User: The target is a DUF3846 domain-containing protein from Priestia aryabhattai: MLKVIIVEPNEMPYVREIGDGLYCMRKIVGGYIECVNLGIGLTLVCNEEGKLNGLPPNRIVGGDVIAGTFFLTKREANTGDFVDLSELEIEMLMNDFCEFVIGR

The starting design is a 92-residue minibinder: NSKKARIAREKKKTIRMIRVLFRRIFWLLRKIFELDPNVEEAKEIEKESEEAQSYFENNELSLEELQERAAEAEETVLKLMALYEEVKAAAN

Here is the predicted structure of the unmutated complex.
Amino acid sequence: MLKVIIVEPNEMPYVREIGDGLYCMRKIVGGYIECVNLGIGLTLVCNEEGKLNGLPPNRIVGGDVIAGTFFLTKREANTGDFVDLSELEIEMLMNDFCEFVIGR
Amino acid sequence: NSKKARIAREKKKTIRMIRVLFRRIFWLLRKIFELDPNVEEAKEIEKESEEAQSYFENNELSLEELQERAAEAEETVLKLMALYEEVKAAAN
Repeated sequence: MLKVIIVEPNEMPYVREIGDGLYCMRKIVGGYIECVNLGIGLTLVCNEEGKLNGLPPNRIVGGDVIAGTFFLTKREANTGDFVDLSELEIEMLMNDFCEFVIGR
Repeated sequence: NSKKARIAREKKKTIRMIRVLFRRIFWLLRKIFELDPNVEEAKEIEKESEEAQSYFENNELSLEELQERAAEAEETVLKLMALYEEVKAAAN
């Protein structure tokens, strides 16, 4: 099980435990996954073809629009394995993703 | 695809990461100053980070320079996370 933050379009982020296999990840994002590096091991996992498949715009990340439901996790630097978020990392990411695309 | 296209894609990814890292740096600084507005190390990091952000935003940087800036910003985030926990413990 993996503690992550789920971010749905027009919804506040929330913490959830998910299965740590690729199948569970693909179900969450609705397709093949893309991993976006946010630094210090923090990783955004989204639908690889989200914009192309017309998924709703969700958040702006570093000036780029991410489409569809995504989740936030952490990857261990040496192995690339998905690991749990710490309490401070959760607080930081909640702040990063509390603003919706609507009203921009 | 061409070498130029690969470099451009890597630059875009690195720029995105740097922007996210600066958001974290300034968020952490606000958290620290809310607890103690007089933390000298945080004031120094704030000044350096404002200058680094301005340089990043006002200059076209090579991929190598962007990667160096990203590594520096990551180190700063880690330092601020540790500093925040230290200041938080002292305030409580």

Where do they meet?

Model: All structures and binding changes here are computed predictions, not laboratory measurements. The target site combines strand and loop residues, Val36 to Ile40, Leu42 and Val61 to Asp64, with a helical stretch from Leu88 to Phe97. The binder's first helix crosses it from Arg16 to Lys31, while its third helix covers target Ile40 and Leu88.

User: True or false: the binder mutation E74D would cost some binding.

Model: True, binding is predicted to drop, so the starting design remains the current lead. Binder Glu74, in the third helix, rests against target Gly39 and Ile40 and hydrogen-bonds to the Ile40 backbone. Aspartate keeps the Ile40 contacts but loses Gly39, probably because it is one carbon shorter.

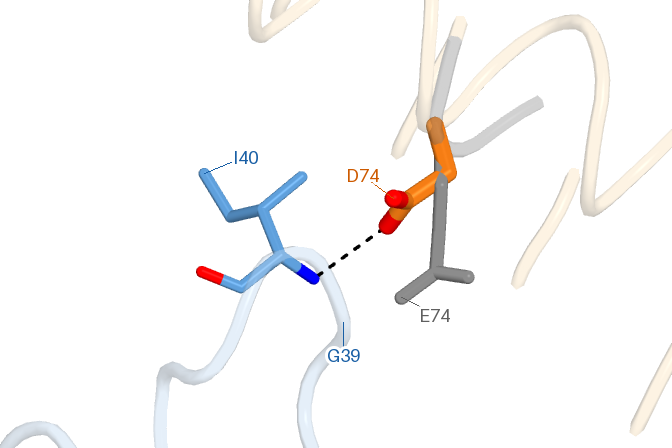
E74D beside target Gly39 and Ile40, with the old side chain gray, the new one orange and target residues blue. Dashes in these pictures mark polar contacts in a single prediction; the description keeps to bonds found in a majority of the models.

User: I only have budget for variants that improve binding. Does R19K qualify?

Model: It doesn't; predicted binding is flat, so the lead stands. Binder Arg19 lies against target Gly62 and hydrogen-bonds to its backbone. Lysine keeps the packing without the bond, and binder Arg16 adds packing against target Asp64. Another long, positive side chain seems adequate.

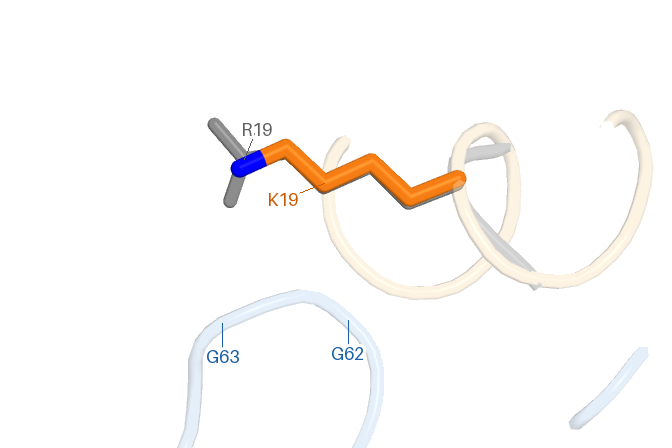
R19K beside target Gly62 and Gly63.

User: Could you check whether K31R gives the target a stronger partner than the current lead?

Model: No, an equivalent one is predicted, and it isn't kept. Both side chains form a salt bridge from the binder's first helix to target Glu91, so the chemistry hardly changes.

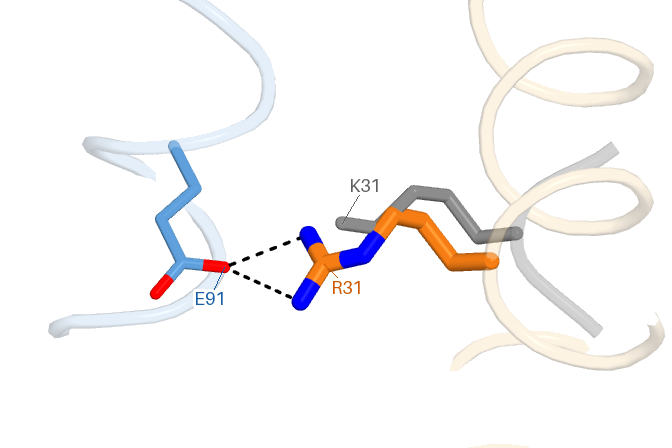
K31R beside target Glu91.

User: Is binding worse or better with W27Y?

Model: Neither; computed binding is about unchanged, and tryptophan stays. Binder Trp27 covers Leu88, Glu91, Met92 and Asn95 on the target helix. Tyrosine gives up Leu88 and a hydrogen bond to Asn95, but its smaller aromatic ring apparently covers enough of that surface.

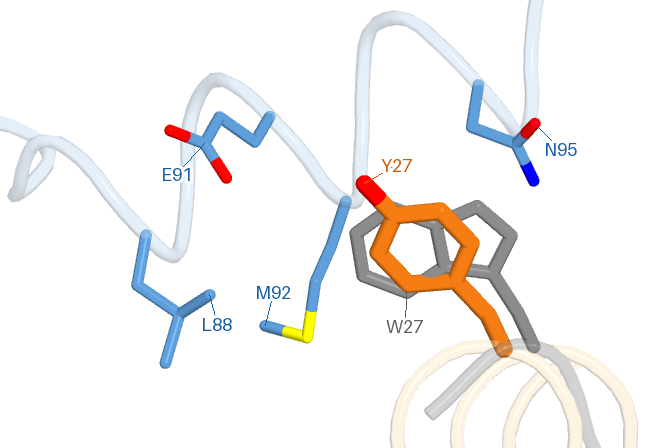
W27Y beside target Leu88, Glu91, Met92 and Asn95.

User: With E72Q, is binding tightened or loosened?

Model: Seemingly neither, as modelled, so the lead is unchanged. Position 72 in the binder's third helix makes no lasting target contact with either residue, which may be why removing its charge matters little.

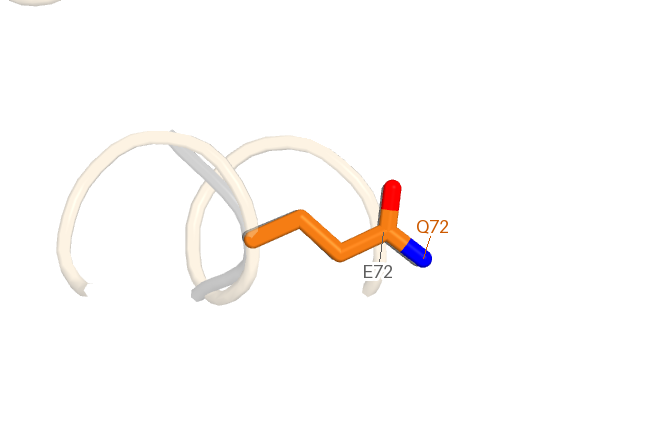
E72Q, with no target residue close enough to draw.

User: Does V20S compromise binding relative to the current lead?

Model: No, it matches the lead in the prediction, and isn't adopted. Binder Val20 sits against target Leu38, whereas serine only grazes Leu38 and Asp96. Binder Arg24 also loses its salt bridge to target Asp96, and binder Met81 its contact with target Met92. The contacts don't explain why these losses are tolerated.

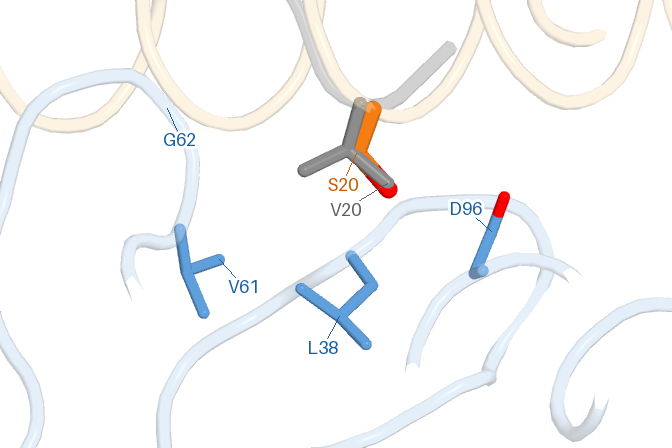
V20S among target Leu38, Val61, Gly62 and Asp96.

User: True or false: V20H would cost the binder some binding.

Model: True, a loss is predicted, so valine stays. Histidine reaches beyond target Leu38 to Val61 and Phe97, but binder Arg16 loses target Val36 and binder Met81 loses target Met92. The rigid ring may fit awkwardly despite touching more of the target.

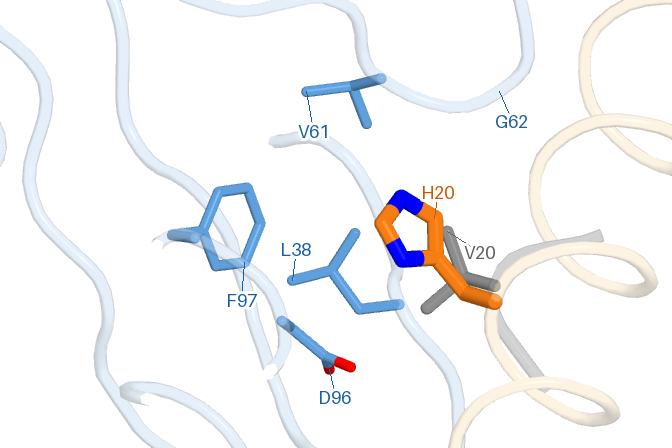
V20H among target Leu38, Val61, Gly62, Asp96 and Phe97.

User: My budget covers only improvements. Does V20Q qualify?

Model: It qualifies; predicted binding goes up, and this becomes the current lead. Glutamine trades valine's contact with target Leu38 for packing against Val61 and a hydrogen bond to the Gly62 backbone. A flexible, neutral amide seems well suited to reaching this loop's exposed backbone.

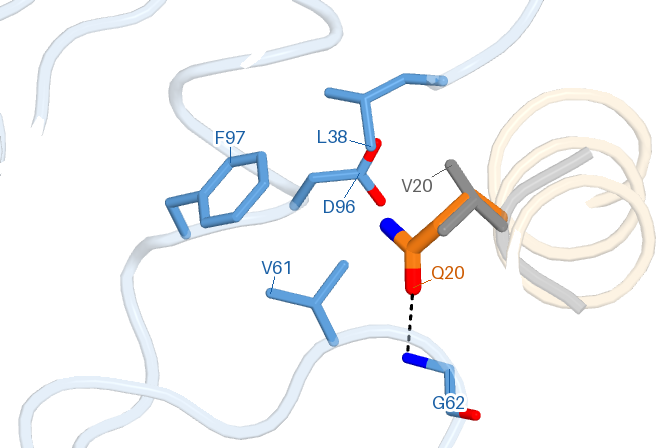
V20Q among target Leu38, Val61, Gly62, Asp96 and Phe97.

User: Could you check whether R23K makes a stronger partner than the current lead?

Model: No, an equivalent one by prediction, so arginine stays. In this lead, binder Arg23 forms both a backbone hydrogen bond and a salt bridge with target Asp96. Lysine retains only the hydrogen bond, but its similar reach and charge appear sufficient.

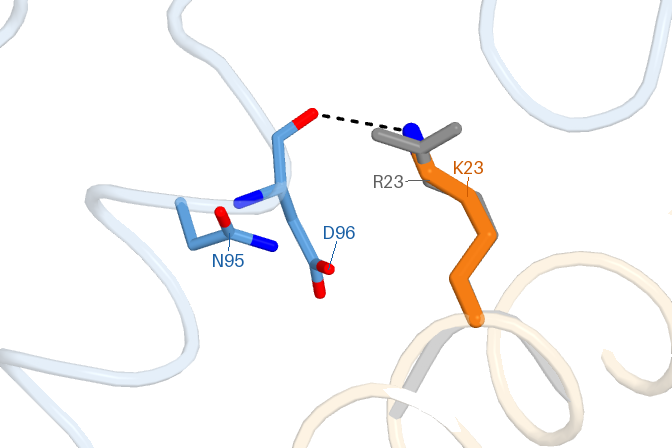
R23K beside target Asn95 and Asp96.

User: Is binding worse or better with R19L?

Model: Worse, as computed, and it is set aside. Leucine still touches target Gly62 but cannot hydrogen-bond to it. Since lysine also lacks that bond without a penalty, the likelier cause is the lost positive charge or the shorter, branched shape.

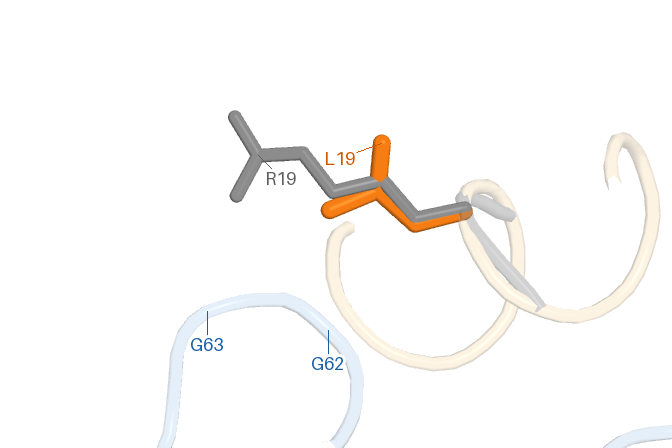
R19L beside target Gly62 and Gly63.

User: With R19P, is binding tightened or loosened?

Model: Greatly loosened, by the look of the prediction, so the lead stands. Proline loses the hold on target Gly62. Binder Arg16 also comes away from target Val36 and Val61, and binder Gln20 from Val61. Proline lacks the backbone hydrogen that helices rely on, so it probably distorts this part of the first helix.

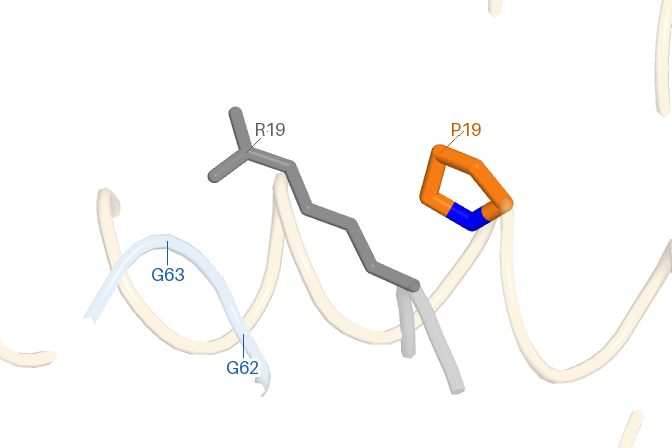
R19P beside target Gly62 and Gly63.

User: Does W27M compromise binding relative to the current lead?

Model: Yes, it is predicted to compromise it severely, and tryptophan stays. Methionine keeps target Met92 and Asn95 but loses Leu88 and Glu91. Farther away, binder Arg16 loses target Val36 and binder Arg19 releases target Gly62. Given that tyrosine is tolerated, a broad aromatic ring may help seat the whole helix.

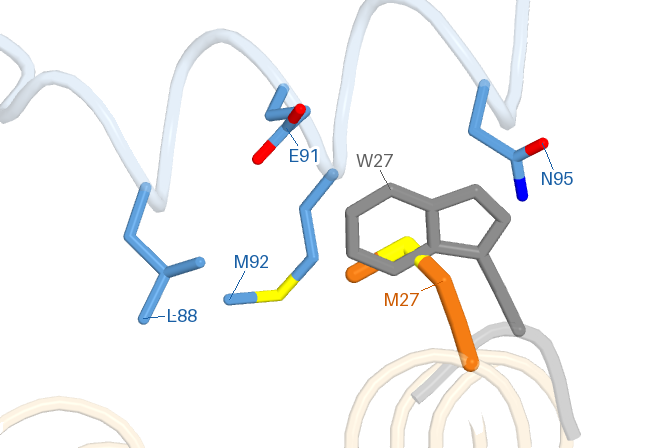
W27M beside target Leu88, Glu91, Met92 and Asn95.

User: True or false: E85M would cost some binding.

Model: False; predicted binding is retained, with no gain to carry forward. From the binder's third helix, glutamate and methionine both merely brush target Leu88. The position seems too peripheral for a hydrophobic side chain to help.

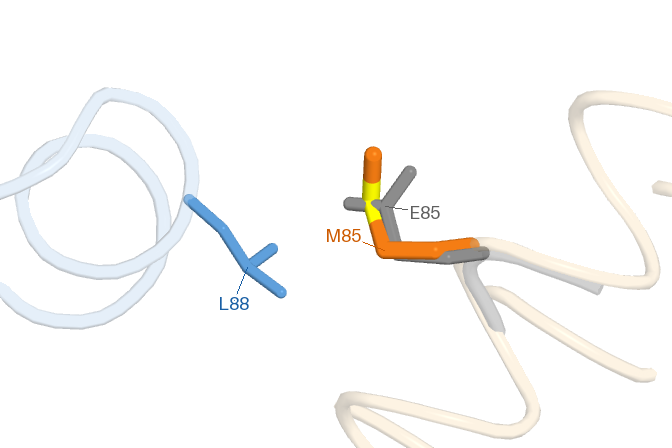
E85M beside target Leu88.

User: I can only fund variants that improve binding. Does R30V qualify?

Model: It doesn't; modelled binding is flat, and the lead stays. Binder Arg30, in the first helix, only skims target Asn95, and valine makes no steady contact. There appears to be little to lose here.

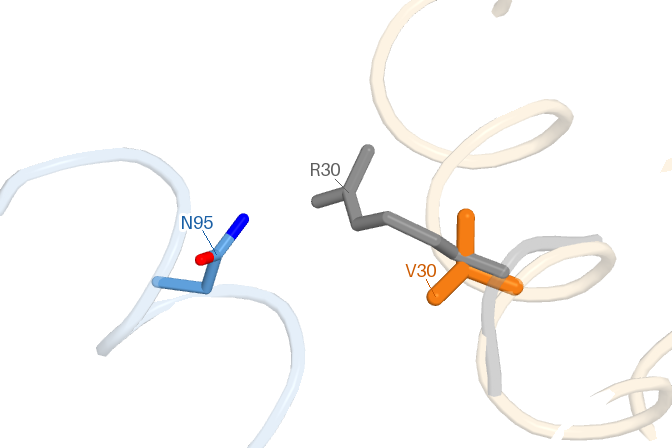
R30V beside target Asn95.

User: Could you check whether K31R, now alongside V20Q, gives the target a stronger partner?

Model: No, the prediction is again an equivalent one, so lysine stays. In this lead, binder Lys31 hardly reaches target Glu91, while arginine forms a salt bridge with it. A charge pair at the edge of the site may add little because water competes for both partners.

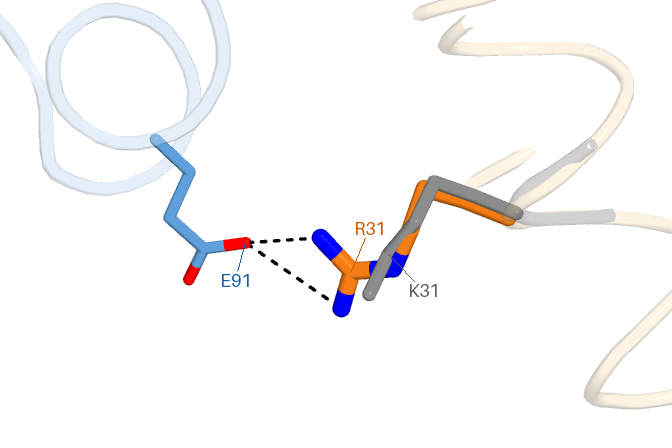
K31R beside target Glu91.

User: Is binding worse or better with R23T?

Model: Worse, according to the prediction, so it is dropped. Threonine loses both the salt bridge and the backbone hydrogen bond to target Asp96, leaving only a glancing contact. Unlike lysine, it is short and uncharged, which probably leaves it unable to engage that acidic residue.

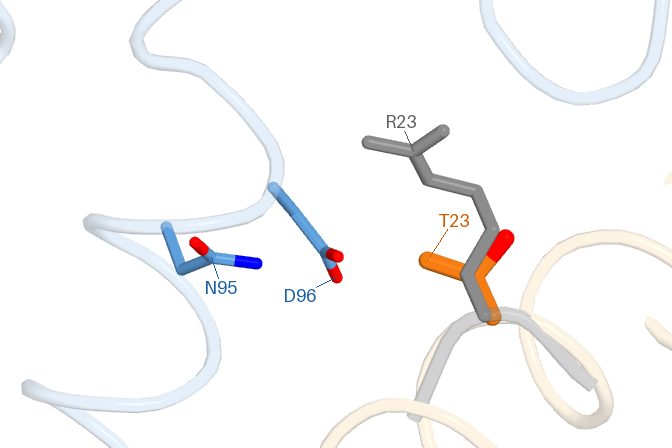
R23T beside target Asn95 and Asp96.

User: With R24Q, is binding tightened or loosened?

Model: Tightened, by the look of the prediction, and it joins V20Q in the current lead. Binder Arg24 hydrogen-bonds to the backbone of target Leu38 and Gly39, lies against Leu38, Leu42 and Met92, and pairs with Asp96. Glutamine keeps just the Leu38 backbone bond and the Met92 packing.

Its neighbours adjust, however. Binder Gln20 gains a hydrogen bond to target Asp96, binder Arg23 swaps its bond to that residue's backbone for packing, and binder Met81 reaches target Ile40. The smaller side chain may let the surrounding interface settle more closely.

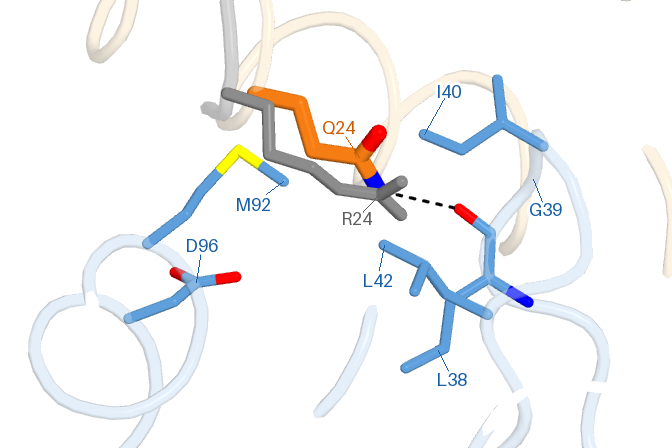
R24Q among target Leu38, Gly39, Ile40, Leu42, Met92 and Asp96.

User: Does Q20R compromise binding relative to the current lead?

Model: Yes, the predicted loss is large, so glutamine stays. Arginine keeps contact with target Leu38 and bonds to its backbone, but gives up Val61 and the hydrogen bonds to Gly62 and Asp96. Binder Arg16 loses target Val36, Val61 and its salt bridge to Asp64. New contacts, including a bond from binder Arg16 to the target Gly62 backbone, don't compensate. Arginine is probably too long for this space.

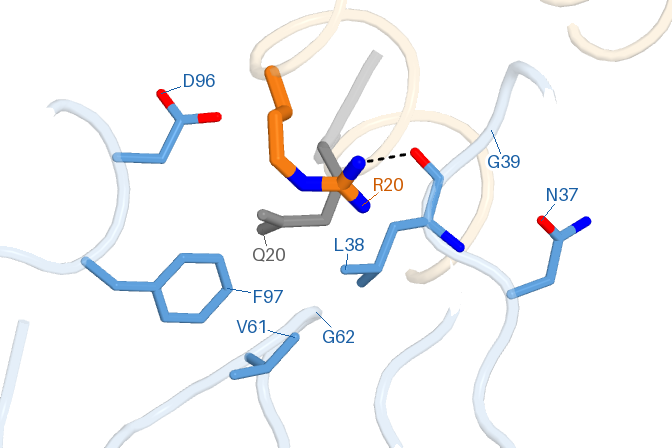
Q20R among target Asn37, Leu38, Gly39, Val61, Gly62, Asp96 and Phe97.

User: Which design comes out best overall?

Model: It is V20Q/R24Q, predicted to bind far better than the starting design, with a confidently modelled interface. Its sequence is: NSKKARIAREKKKTIRMIRQLFRQIFWLLRKIFELDPNVEEAKEIEKESEEAQSYFENNELSLEELQERAAEAEETVLKLMALYEEVKAAAN

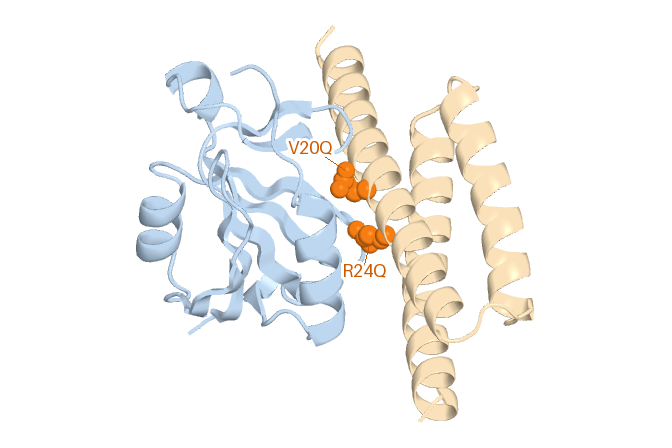
The whole final complex, with the target pale blue, the binder pale orange and the V20Q/R24Q side chains as orange spheres.

User: What does this target want from a binder?

Model: The predictions favor neutral amides at the centre of the first helix. Binder Gln20 links the target's Gly62 backbone to Asp96, and binder Gln24 bonds to the target's Leu38 backbone. Around them, the predictions favor long, positive side chains at binder positions 19 and 23, facing target Gly62 and Asp96, and an aromatic ring at binder position 27 against the target helix. At binder position 74, glutamate is preferred to aspartate beside target Gly39 and Ile40.

Other modelled contacts are untested by mutation. Binder Arg16 pairs with target Asp64, and binder Met17 lies along target Asn37 to Gly39. Binder Leu28, Val77, Leu78, Met81 and Tyr84 together cover the target's hydrophobic Ile40, Leu88 and Met92.

The mutations tried at binder positions 30, 31, 72 and 85 make little predicted difference. The predictions argue against histidine at 20, leucine at 19 and threonine at 23, and most strongly against proline at 19, methionine at 27 and arginine at 20.